Side-chain swaps in a minibinder against a Crp/Fnr family transcriptional regulator

Target sequence: MYSVQDNLFTHMSKAPWFGALDLQERKVLLSEATPLHFGPGEYVFRQGDRPDGFYAVVQGAVKGSTLLENGKEAILGVLEPGIWFGEASMIDGLPRSHDATALNDSRVLRIGMEIFTDLMLRSSFARSIALLQATRMRSLYELIEDAMLRSTRARVARQLQRLARADTAASGSGCHVIAITQEMLAMMLGITRQTLALEIKEMAARGILAIEYGRIRIRSMDALREIEQNT

Starting minibinder: MEDDFLERFYRNAKKIKNREDLEFKIEIFIEVAAMDEDGDDYEAALALADEDWDDMTNEELIELLLGSDYRRYRQ

This is the structural model for those sequences.
């Protein structure tokens, strides 16, 4: 039996851009959404693809990543339930700038090009998409600042805080467990796995976090914040 | 611009063959219909939320999506 009180869109309503949509816009968006699912490693879309949709993660996790000229993968972010993505190419018509790949069994929603284009004719919807873009732009400023100004240790601490906050916001739990491998975290930071492992091991020895298979449990957010601030 | 909200969900739900995806689409309908408690679709949402889906076929679930207003046209 499905309970209305246990709805899966509570997380979506927390995002400012989605909250700015009027009722009719939400109805059209959600009524036209196509449910899709992907297994681990399956592509939602690939770098270079023509845009086919505006997507939301409902269950699981999707990574955004790109291949660099040297063949290395750079992880741009991990998309958790409640997060919409893929709008840039839908807006400008340019090929996908990065891969979107399921990290685990994932369920997503897709809004096709026709519906997205029709919604964009409404200034209120276009304004809400602009708000989404503004939010993302500010996150990119933080990443640039991080890469330019912080030590490796501070950057690791800051990234762990971001992932922990994203998990709490998306799930609504108070649990600070990050489902990420050290290999993936190192890719996101642009450092070697060996360099990351040394930082993680030191933080674990200090009781700040615990290393679990495929997961990192944060024991003290305050300690991470202190490390970040000591640049 | 604006098709009947319930007809839009029904049309799209009929295309879904995977049970898990269909249940997911029905969950979306319930959430959207609940956004307006005085709306025409609210009664259909309550009926769907109150049912035990495990005992229903995909076709039976899709027919509940129609609510009371559309069931007579299906016969």
């Amino acid at each position: 039996m499905y309970s209305v009180q246990d709805n899966l869109f509570t997380h979506m309503s927390k995002a400012p851009w989605f909250g700015a949509l009027d009722l009719q816009e939400r109805k059209v968006l959600l009524s036209e959404a196509t449910p899709l699912h992907f297994g681990p490693g399956e592509y939602v879309f690939r770098q270079g693809d023509r845009p086919d949709g505006f997507y939301a993660v409902v269950q699981g996790a999707v990574k955004g990543s790109t291949l660099l000229e040297n063949g290395k993968e750079a992880i741009l972010g991990v998309l958790e339930p409640g997060i919409w993505f893929g709008e840039a190419s839908m807006i400008d018509g340019l090929p996908r700038s990065h891969d979107a790949t399921a990290l685990n069994d994932s369920r997503v929603l897709r809004i096709g090009m026709e519906i997205f284009t029709d919604l964009m004719l409404r200034s209120s919807f276009a304004r809400s998409i602009a708000l989404l873009q503004a939010t993302r732009m500010r996150s990119l400023y933080e990443l640039i600042e991080d890469a330019m100004l912080r030590s490796t240790r501070a950057r690791v601490a800051r990234q762990l805080q971001r992932l922990a906050r994203a998990d709490t916001a998306a799930s609504g739990s108070g649990c600070h467990v990050i489902a990420i491998t050290q290999e993936m975290l190192a890719m996101m930071l642009g450092i070697t796995r060996q360099t990351l492992a040394l930082e993680i091991k030191e933080m674990a020895a200090r009781g700040i976090l615990a290393i679990e298979y495929g997961r990192i449990r944060i024991r003290s957010m305050d300690a991470l914040r202190e490390i970040e601030q000591n640049t | 611009m604006e098709d009947d909200f319930l007809e839009r969900f029904y049309r799209n739900a009929k295309k879904i063959k995977n049970r898990e995806d269909l249940e997911f689409k029905i969950e979306i309908f319930i959430e959207v219909a609940a956004m307006d408690e005085d709306g025409d679709d609210y009664e259909a949402a309550l009926a769907l939320a109150d049912e035990d889906w495990d005992d229903m076929t995909n076709e039976e679930l899709i027919e509940l999506l129609l609510g009371s207003d559309y069931r007579r046209y299906r016969q």

All structures and changes in binding described here are computed predictions, not measurements.

1. The binder swap p.Ala49Ile, in helix 3, leaves the prediction level with the parent sequence and is not kept. Alanine only grazes the target's Met1, Tyr2 and Val4, and isoleucine grazes Met1 alone. The extra bulk seems to find nothing to fill.

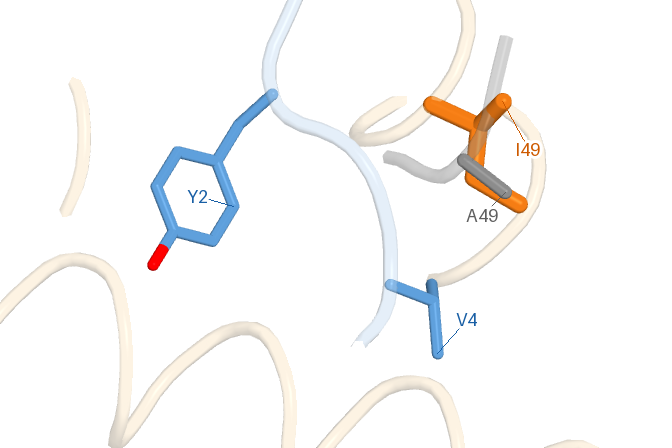
The p.Ala49Ile swap by the target's Tyr2 and Val4, with the old side chain gray, the new one orange and target residues blue. Throughout, dashed lines are the polar contacts of just the one model drawn; only those that persist from model to model count as bonds in the text.

2. With p.Lys25Tyr, in helix 2, the prediction is again about even, and lysine stays. Lysine hydrogen-bonds to the target backbone at Ser31 and Ala33 and rests against Pro35. Tyrosine keeps the Ser31 bond and the proline contact, so a ring fits here without evident gain.

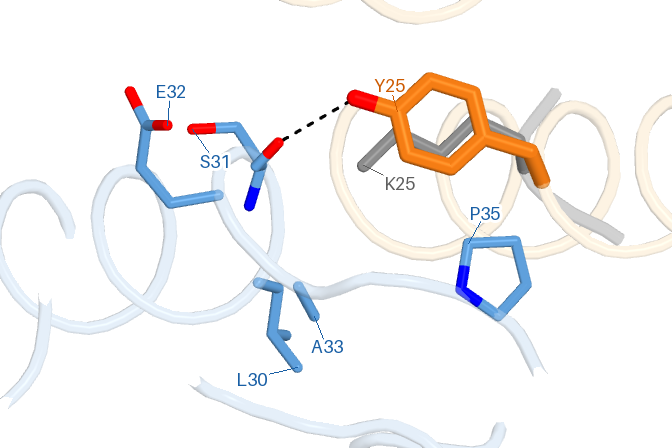
The p.Lys25Tyr swap with target residues Ser31, Ala33 and Pro35.

3. The mutant combining p.Phe24Asp and p.Ile28Val comes out behind in the prediction and is dropped. In the parent sequence, Phe24 covers the target's Pro35, Val58, Arg107 and Leu109, while Ile28 meets Leu30 and Leu109. The mutant has no reliable modelled placement. Burying a carboxylate on this largely nonpolar patch could be costly, but the two swaps are not separated.

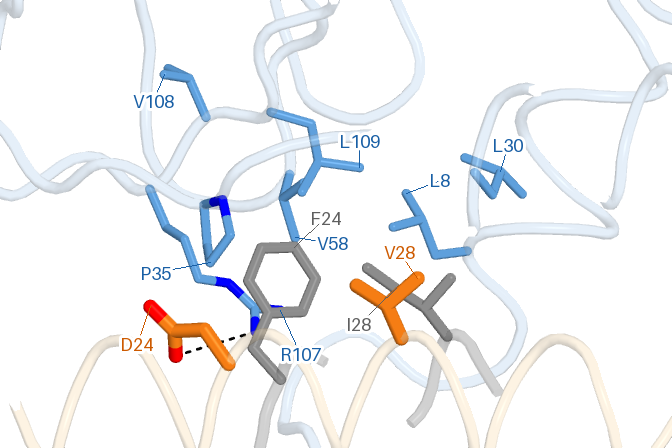
The p.Phe24Asp and p.Ile28Val swaps with target residues Leu30, Pro35, Val58, Arg107 and Leu109.

4. Together, p.Phe5Tyr and p.Glu51Arg make no clear difference to the prediction, and neither is retained. Tyrosine in helix 1 lies against the target's Lys27 and Ser31 just as phenylalanine does. Loop position 51 merely brushes the target's N-terminus with either charge.

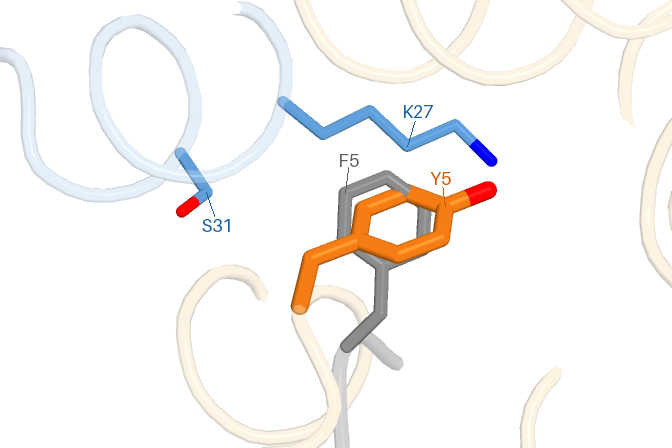
The p.Phe5Tyr swap with target residues Lys27 and Ser31.

5. Pairing p.Phe24Thr with p.Glu31Ser puts the mutant ahead in the prediction, and it becomes the parent sequence. Thr24 gives up the ring's contact with the target's Leu109, keeps Pro35 and Val58, and hydrogen-bonds to Arg107. The binder's Ser31, like glutamate, touches the target's Phe9, and it adds a backbone hydrogen bond to Asn7. Smaller residues may let helix 2 settle closer, as a new contact between binder Ala34 and target Val4 suggests. Neither swap can be credited alone.

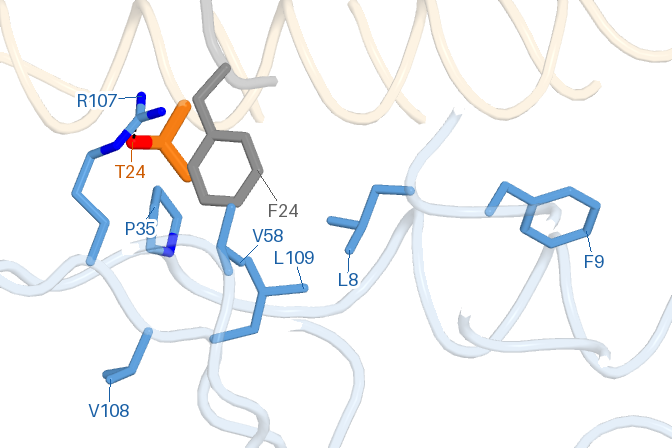
The p.Phe24Thr swap with target residues Pro35, Val58, Arg107 and Leu109.

6. The p.Asp21Asn mutant ties with the parent sequence in the prediction and is set aside. Aspartate sits against the target's Pro35 and hydrogen-bonds to His37. Asparagine bonds to the backbone of both and also touches Leu36. The negative charge appears dispensable when a similarly sized polar group replaces it.

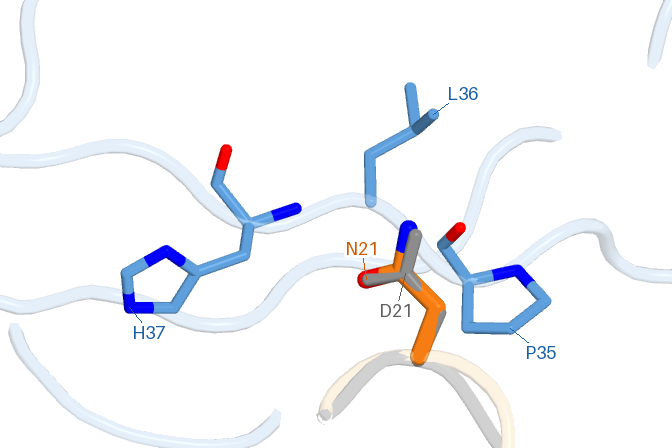
The p.Asp21Asn swap with target residues Pro35, Leu36 and His37.

7. The loop swap p.Trp53Arg comes out far behind in the prediction and is discarded. Tryptophan lies against the target's Tyr2, whereas the arginine mutant cannot be placed with confidence. A flexible, charged chain is probably a poor substitute for the broad indole, which may also support the binder's own fold.

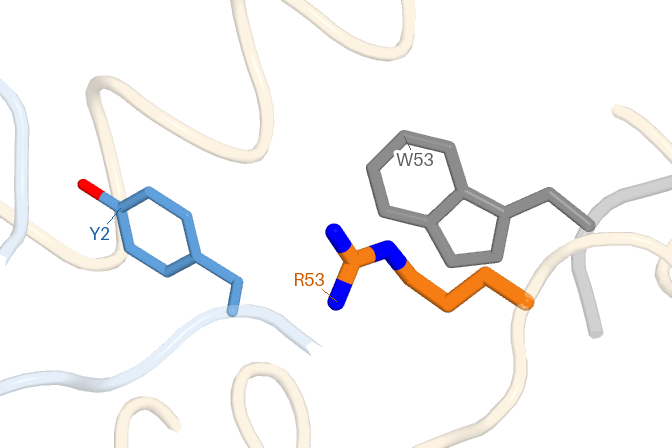
The p.Trp53Arg swap with the target's Tyr2.

8. Introducing p.Ile16Phe and p.Val32Phe sets the prediction far back, so both are dropped. Ile16, in a loop, touches the target's Pro35, and Val32 nestles among its Phe9, Lys27 and Leu30. No dependable complex emerges with the two rings. Crowding is plausible, especially around position 32, although either swap could be responsible.

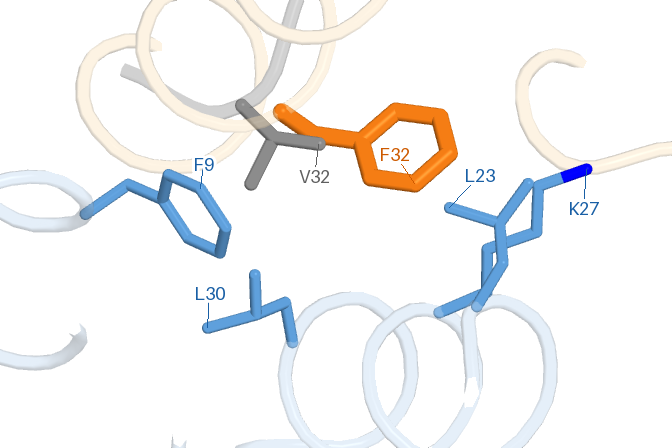
The p.Val32Phe swap with target residues Phe9, Lys27 and Leu30.

9. With p.Asp21Ser, the mutant falls far behind in the prediction, and aspartate stays. Its position on the target becomes uncertain. Since neutral asparagine is tolerated, lost charge is an unlikely explanation. Serine is more probably too short to reproduce the contacts with the target's Pro35 and His37.

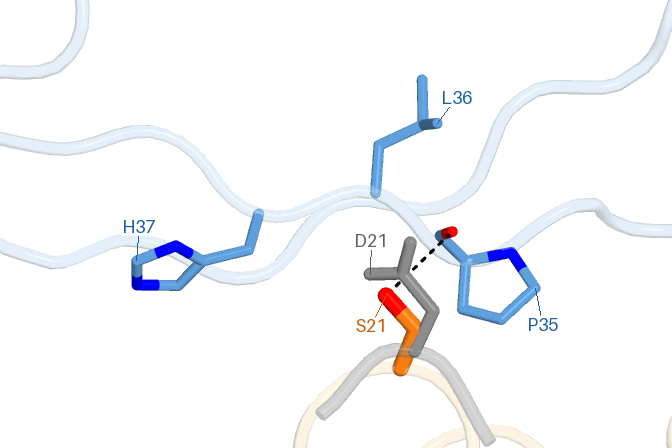
The p.Asp21Ser swap with target residues Pro35, Leu36 and His37.

10. The p.Glu20Pro and p.Glu27Gln pair trails far behind in the prediction and is not kept. In the parent sequence, Glu20 only skims the target's Arg107, while Glu27 forms a salt bridge with it and leans on Tyr2. The mutant lacks a trustworthy binding arrangement. Glutamine removes the charge pairing and proline may disturb helix 2, but their shares are unknown.

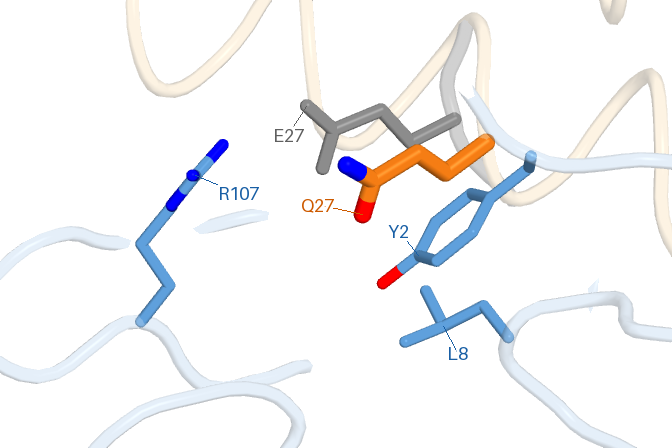
The p.Glu27Gln swap with target residues Tyr2 and Arg107.

11. On its own, p.Ile28Val comes out ahead in the prediction and is carried forward. Valine keeps isoleucine's contacts with the target's Leu30 and Leu109, while binder Glu20 gains contact with target His37, and binder Asp21 with target Leu36. One carbon fewer may let the helix seat better. This points to Asp24 as the difficulty in mutant 3, although the parent sequence has changed since.

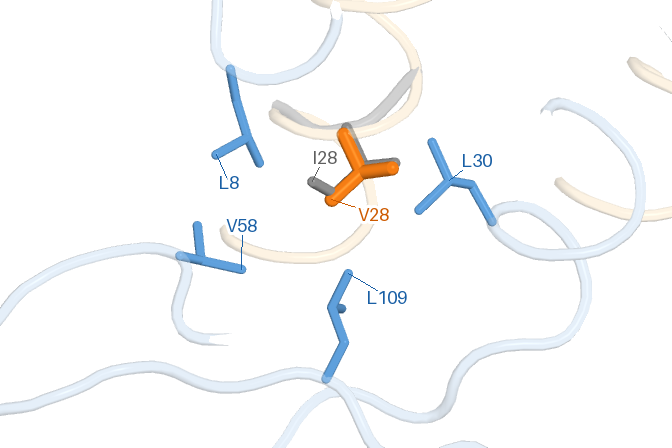
The p.Ile28Val swap with target residues Leu30 and Leu109.

12. The helix 1 swap p.Asn12Lys lands behind in the prediction and is rejected. Asparagine hydrogen-bonds to the backbone of the target's Ser31, whereas lysine forms a salt bridge with Glu32. The binder's Phe9 and Lys25 also lose contacts with target Leu30, and its Val32 loses target Phe9. Despite new contacts elsewhere, the ion pair seems not to repay these losses in this setting.

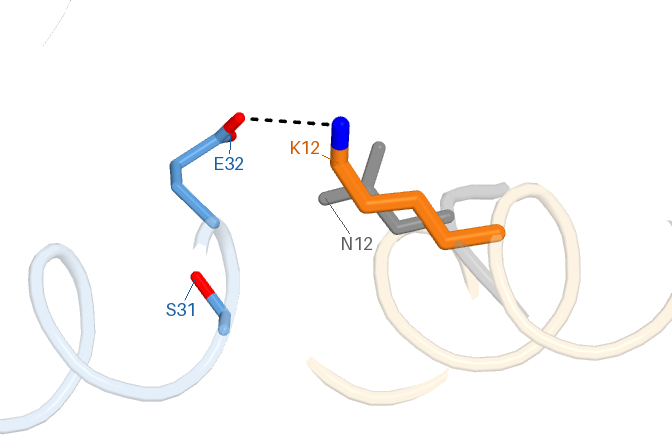
The p.Asn12Lys swap with target residues Ser31 and Glu32.

13. Reversing a charge with p.Arg8Glu leaves the mutant far behind in the prediction, and arginine remains. Arg8 rests on the target's Ser31 and forms a salt bridge with Glu32. With glutamate there is no convincing modelled complex, most likely because repulsion replaces attraction.

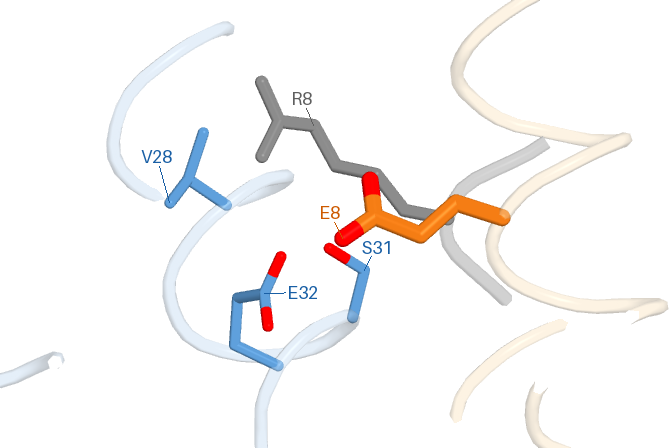
The p.Arg8Glu swap with target residues Val28, Ser31 and Glu32.

14. The p.Lys25Phe mutant moves ahead in the prediction and becomes the parent sequence. Lysine's hydrogen bonds to the target backbone at Leu30, Ser31 and Ala33 give way to a ring lying against Ser31 and Pro35. Nonpolar packing may spare the cost of stripping water from a charged group. Tyrosine brings no gain in mutant 2, which could reflect its hydroxyl or the different parent sequence.

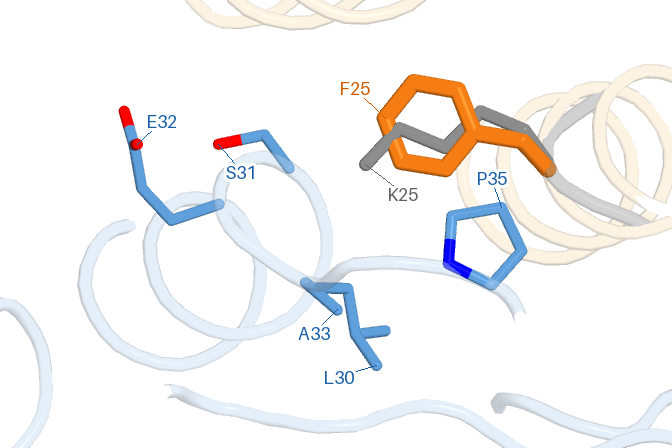
The p.Lys25Phe swap with target residues Leu30, Ser31, Ala33 and Pro35.

15. Combining p.Phe5Ile and p.Met35Thr brings the mutant out ahead in the prediction, and both are adopted. Phe5 touches the target's Lys27 and Ser31, whereas Ile5 spans Gln24, Lys27 and Val28. Position 35 shifts from the target's Val4 and Asn7 to its Phe9, and binder Ser31 gains contact with target Leu8. Compact, branched side chains may fit these surfaces better, though the gain belongs to the pair.

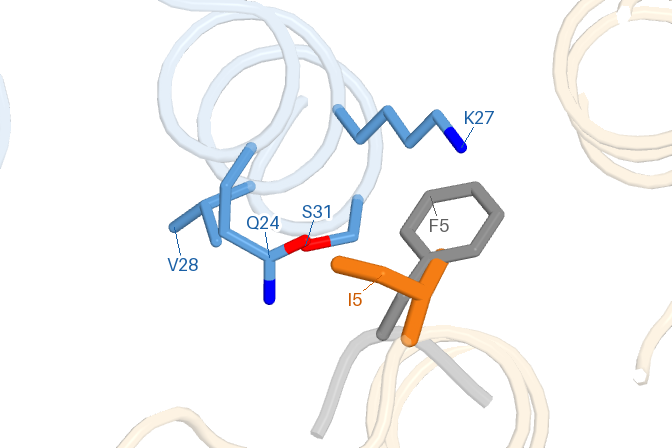
The p.Phe5Ile swap with target residues Gln24, Lys27, Val28 and Ser31.

16. With p.Glu7Lys and p.Asn12Lys, the prediction is essentially unchanged, and the parent sequence stands. Position 7 has no lasting target contact with either residue. Lys12 trades asparagine's bond to the target's Ser31 for hydrogen bonds to Thr34 and the Glu32 backbone. These different partners may explain why lysine fares better than in mutant 12, but the second swap and the newer parent sequence cloud the comparison.

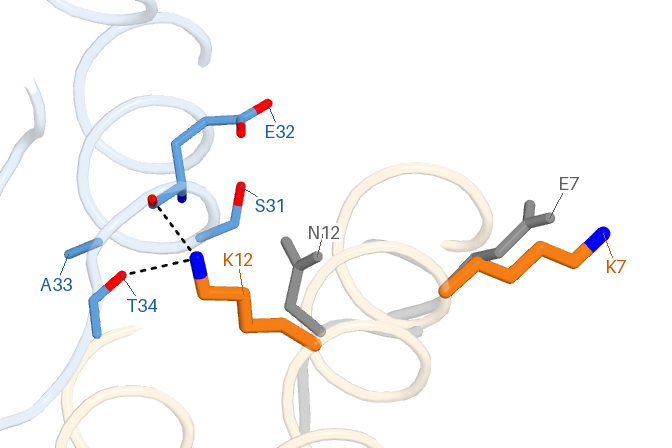
The p.Asn12Lys and p.Glu7Lys swaps with target residues Ser31, Glu32 and Thr34.

17. The mutant with p.Val32Thr and p.Glu51Lys draws level in the prediction and is not adopted. Threonine, shaped much like valine, retains the target's Phe9 and Lys27 and adds a backbone hydrogen bond to Lys27. Lys51 loses glutamate's faint touch on target Met1. Binder Asp21 also loses its bond to the target's His37 backbone, and binder Ser31 its contact with target Leu8, perhaps offsetting any gain.

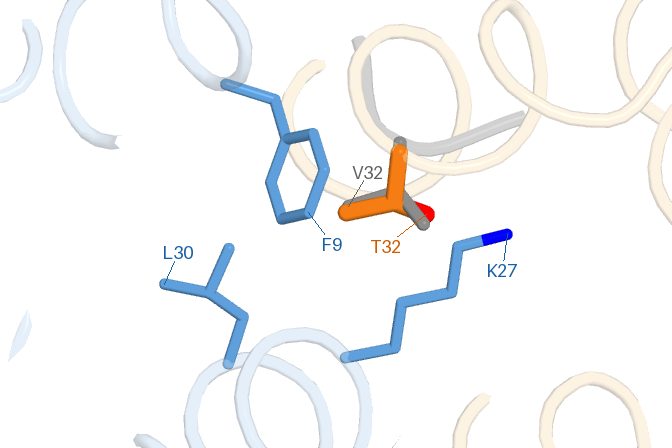
The p.Val32Thr swap with target residues Phe9, Lys27 and Leu30.

The best design is mutant 15, which comes out far ahead of the starting minibinder in the prediction and has a confidently modelled interface. It carries p.Phe5Ile, p.Phe24Thr, p.Lys25Phe, p.Ile28Val, p.Glu31Ser and p.Met35Thr.

Final sequence: MEDDILERFYRNAKKIKNREDLETFIEVFISVAATDEDGDDYEAALALADEDWDDMTNEELIELLLGSDYRRYRQ

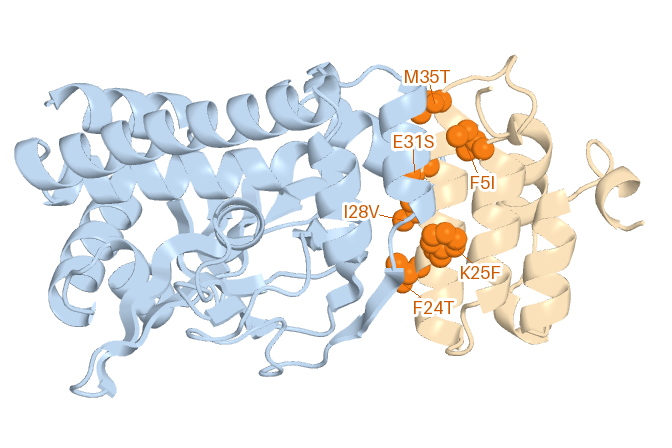
The final complex, with the target pale blue, the binder pale orange and side chains that differ from the start as orange spheres.

Against this target, the predictions favor compact side chains along binder helix 2: Thr24 on the target's Pro35, Val58 and Arg107, Val28 on its Leu30 and Leu109, and Ser31, Val32 and Thr35 around its Phe9. Rings suit binder position 25, over target Pro35, and position 53, which starts out against target Tyr2. In helix 1, Ile5 lies along the target's Gln24, Lys27 and Val28, and Asn12 bonds to its Ser31 backbone.

The predictions also favor binder Arg8 opposite target Glu32, binder Glu27 opposite target Arg107, and aspartate or asparagine at 21 to reach target His37. They argue against glutamate at 8, serine at 21 and arginine at 53, and lysine at 12 offers no gain. Aspartate at 24, phenylalanines at 16 and 32, and proline at 20 with glutamine at 27 also look best avoided, though that evidence comes only from paired swaps.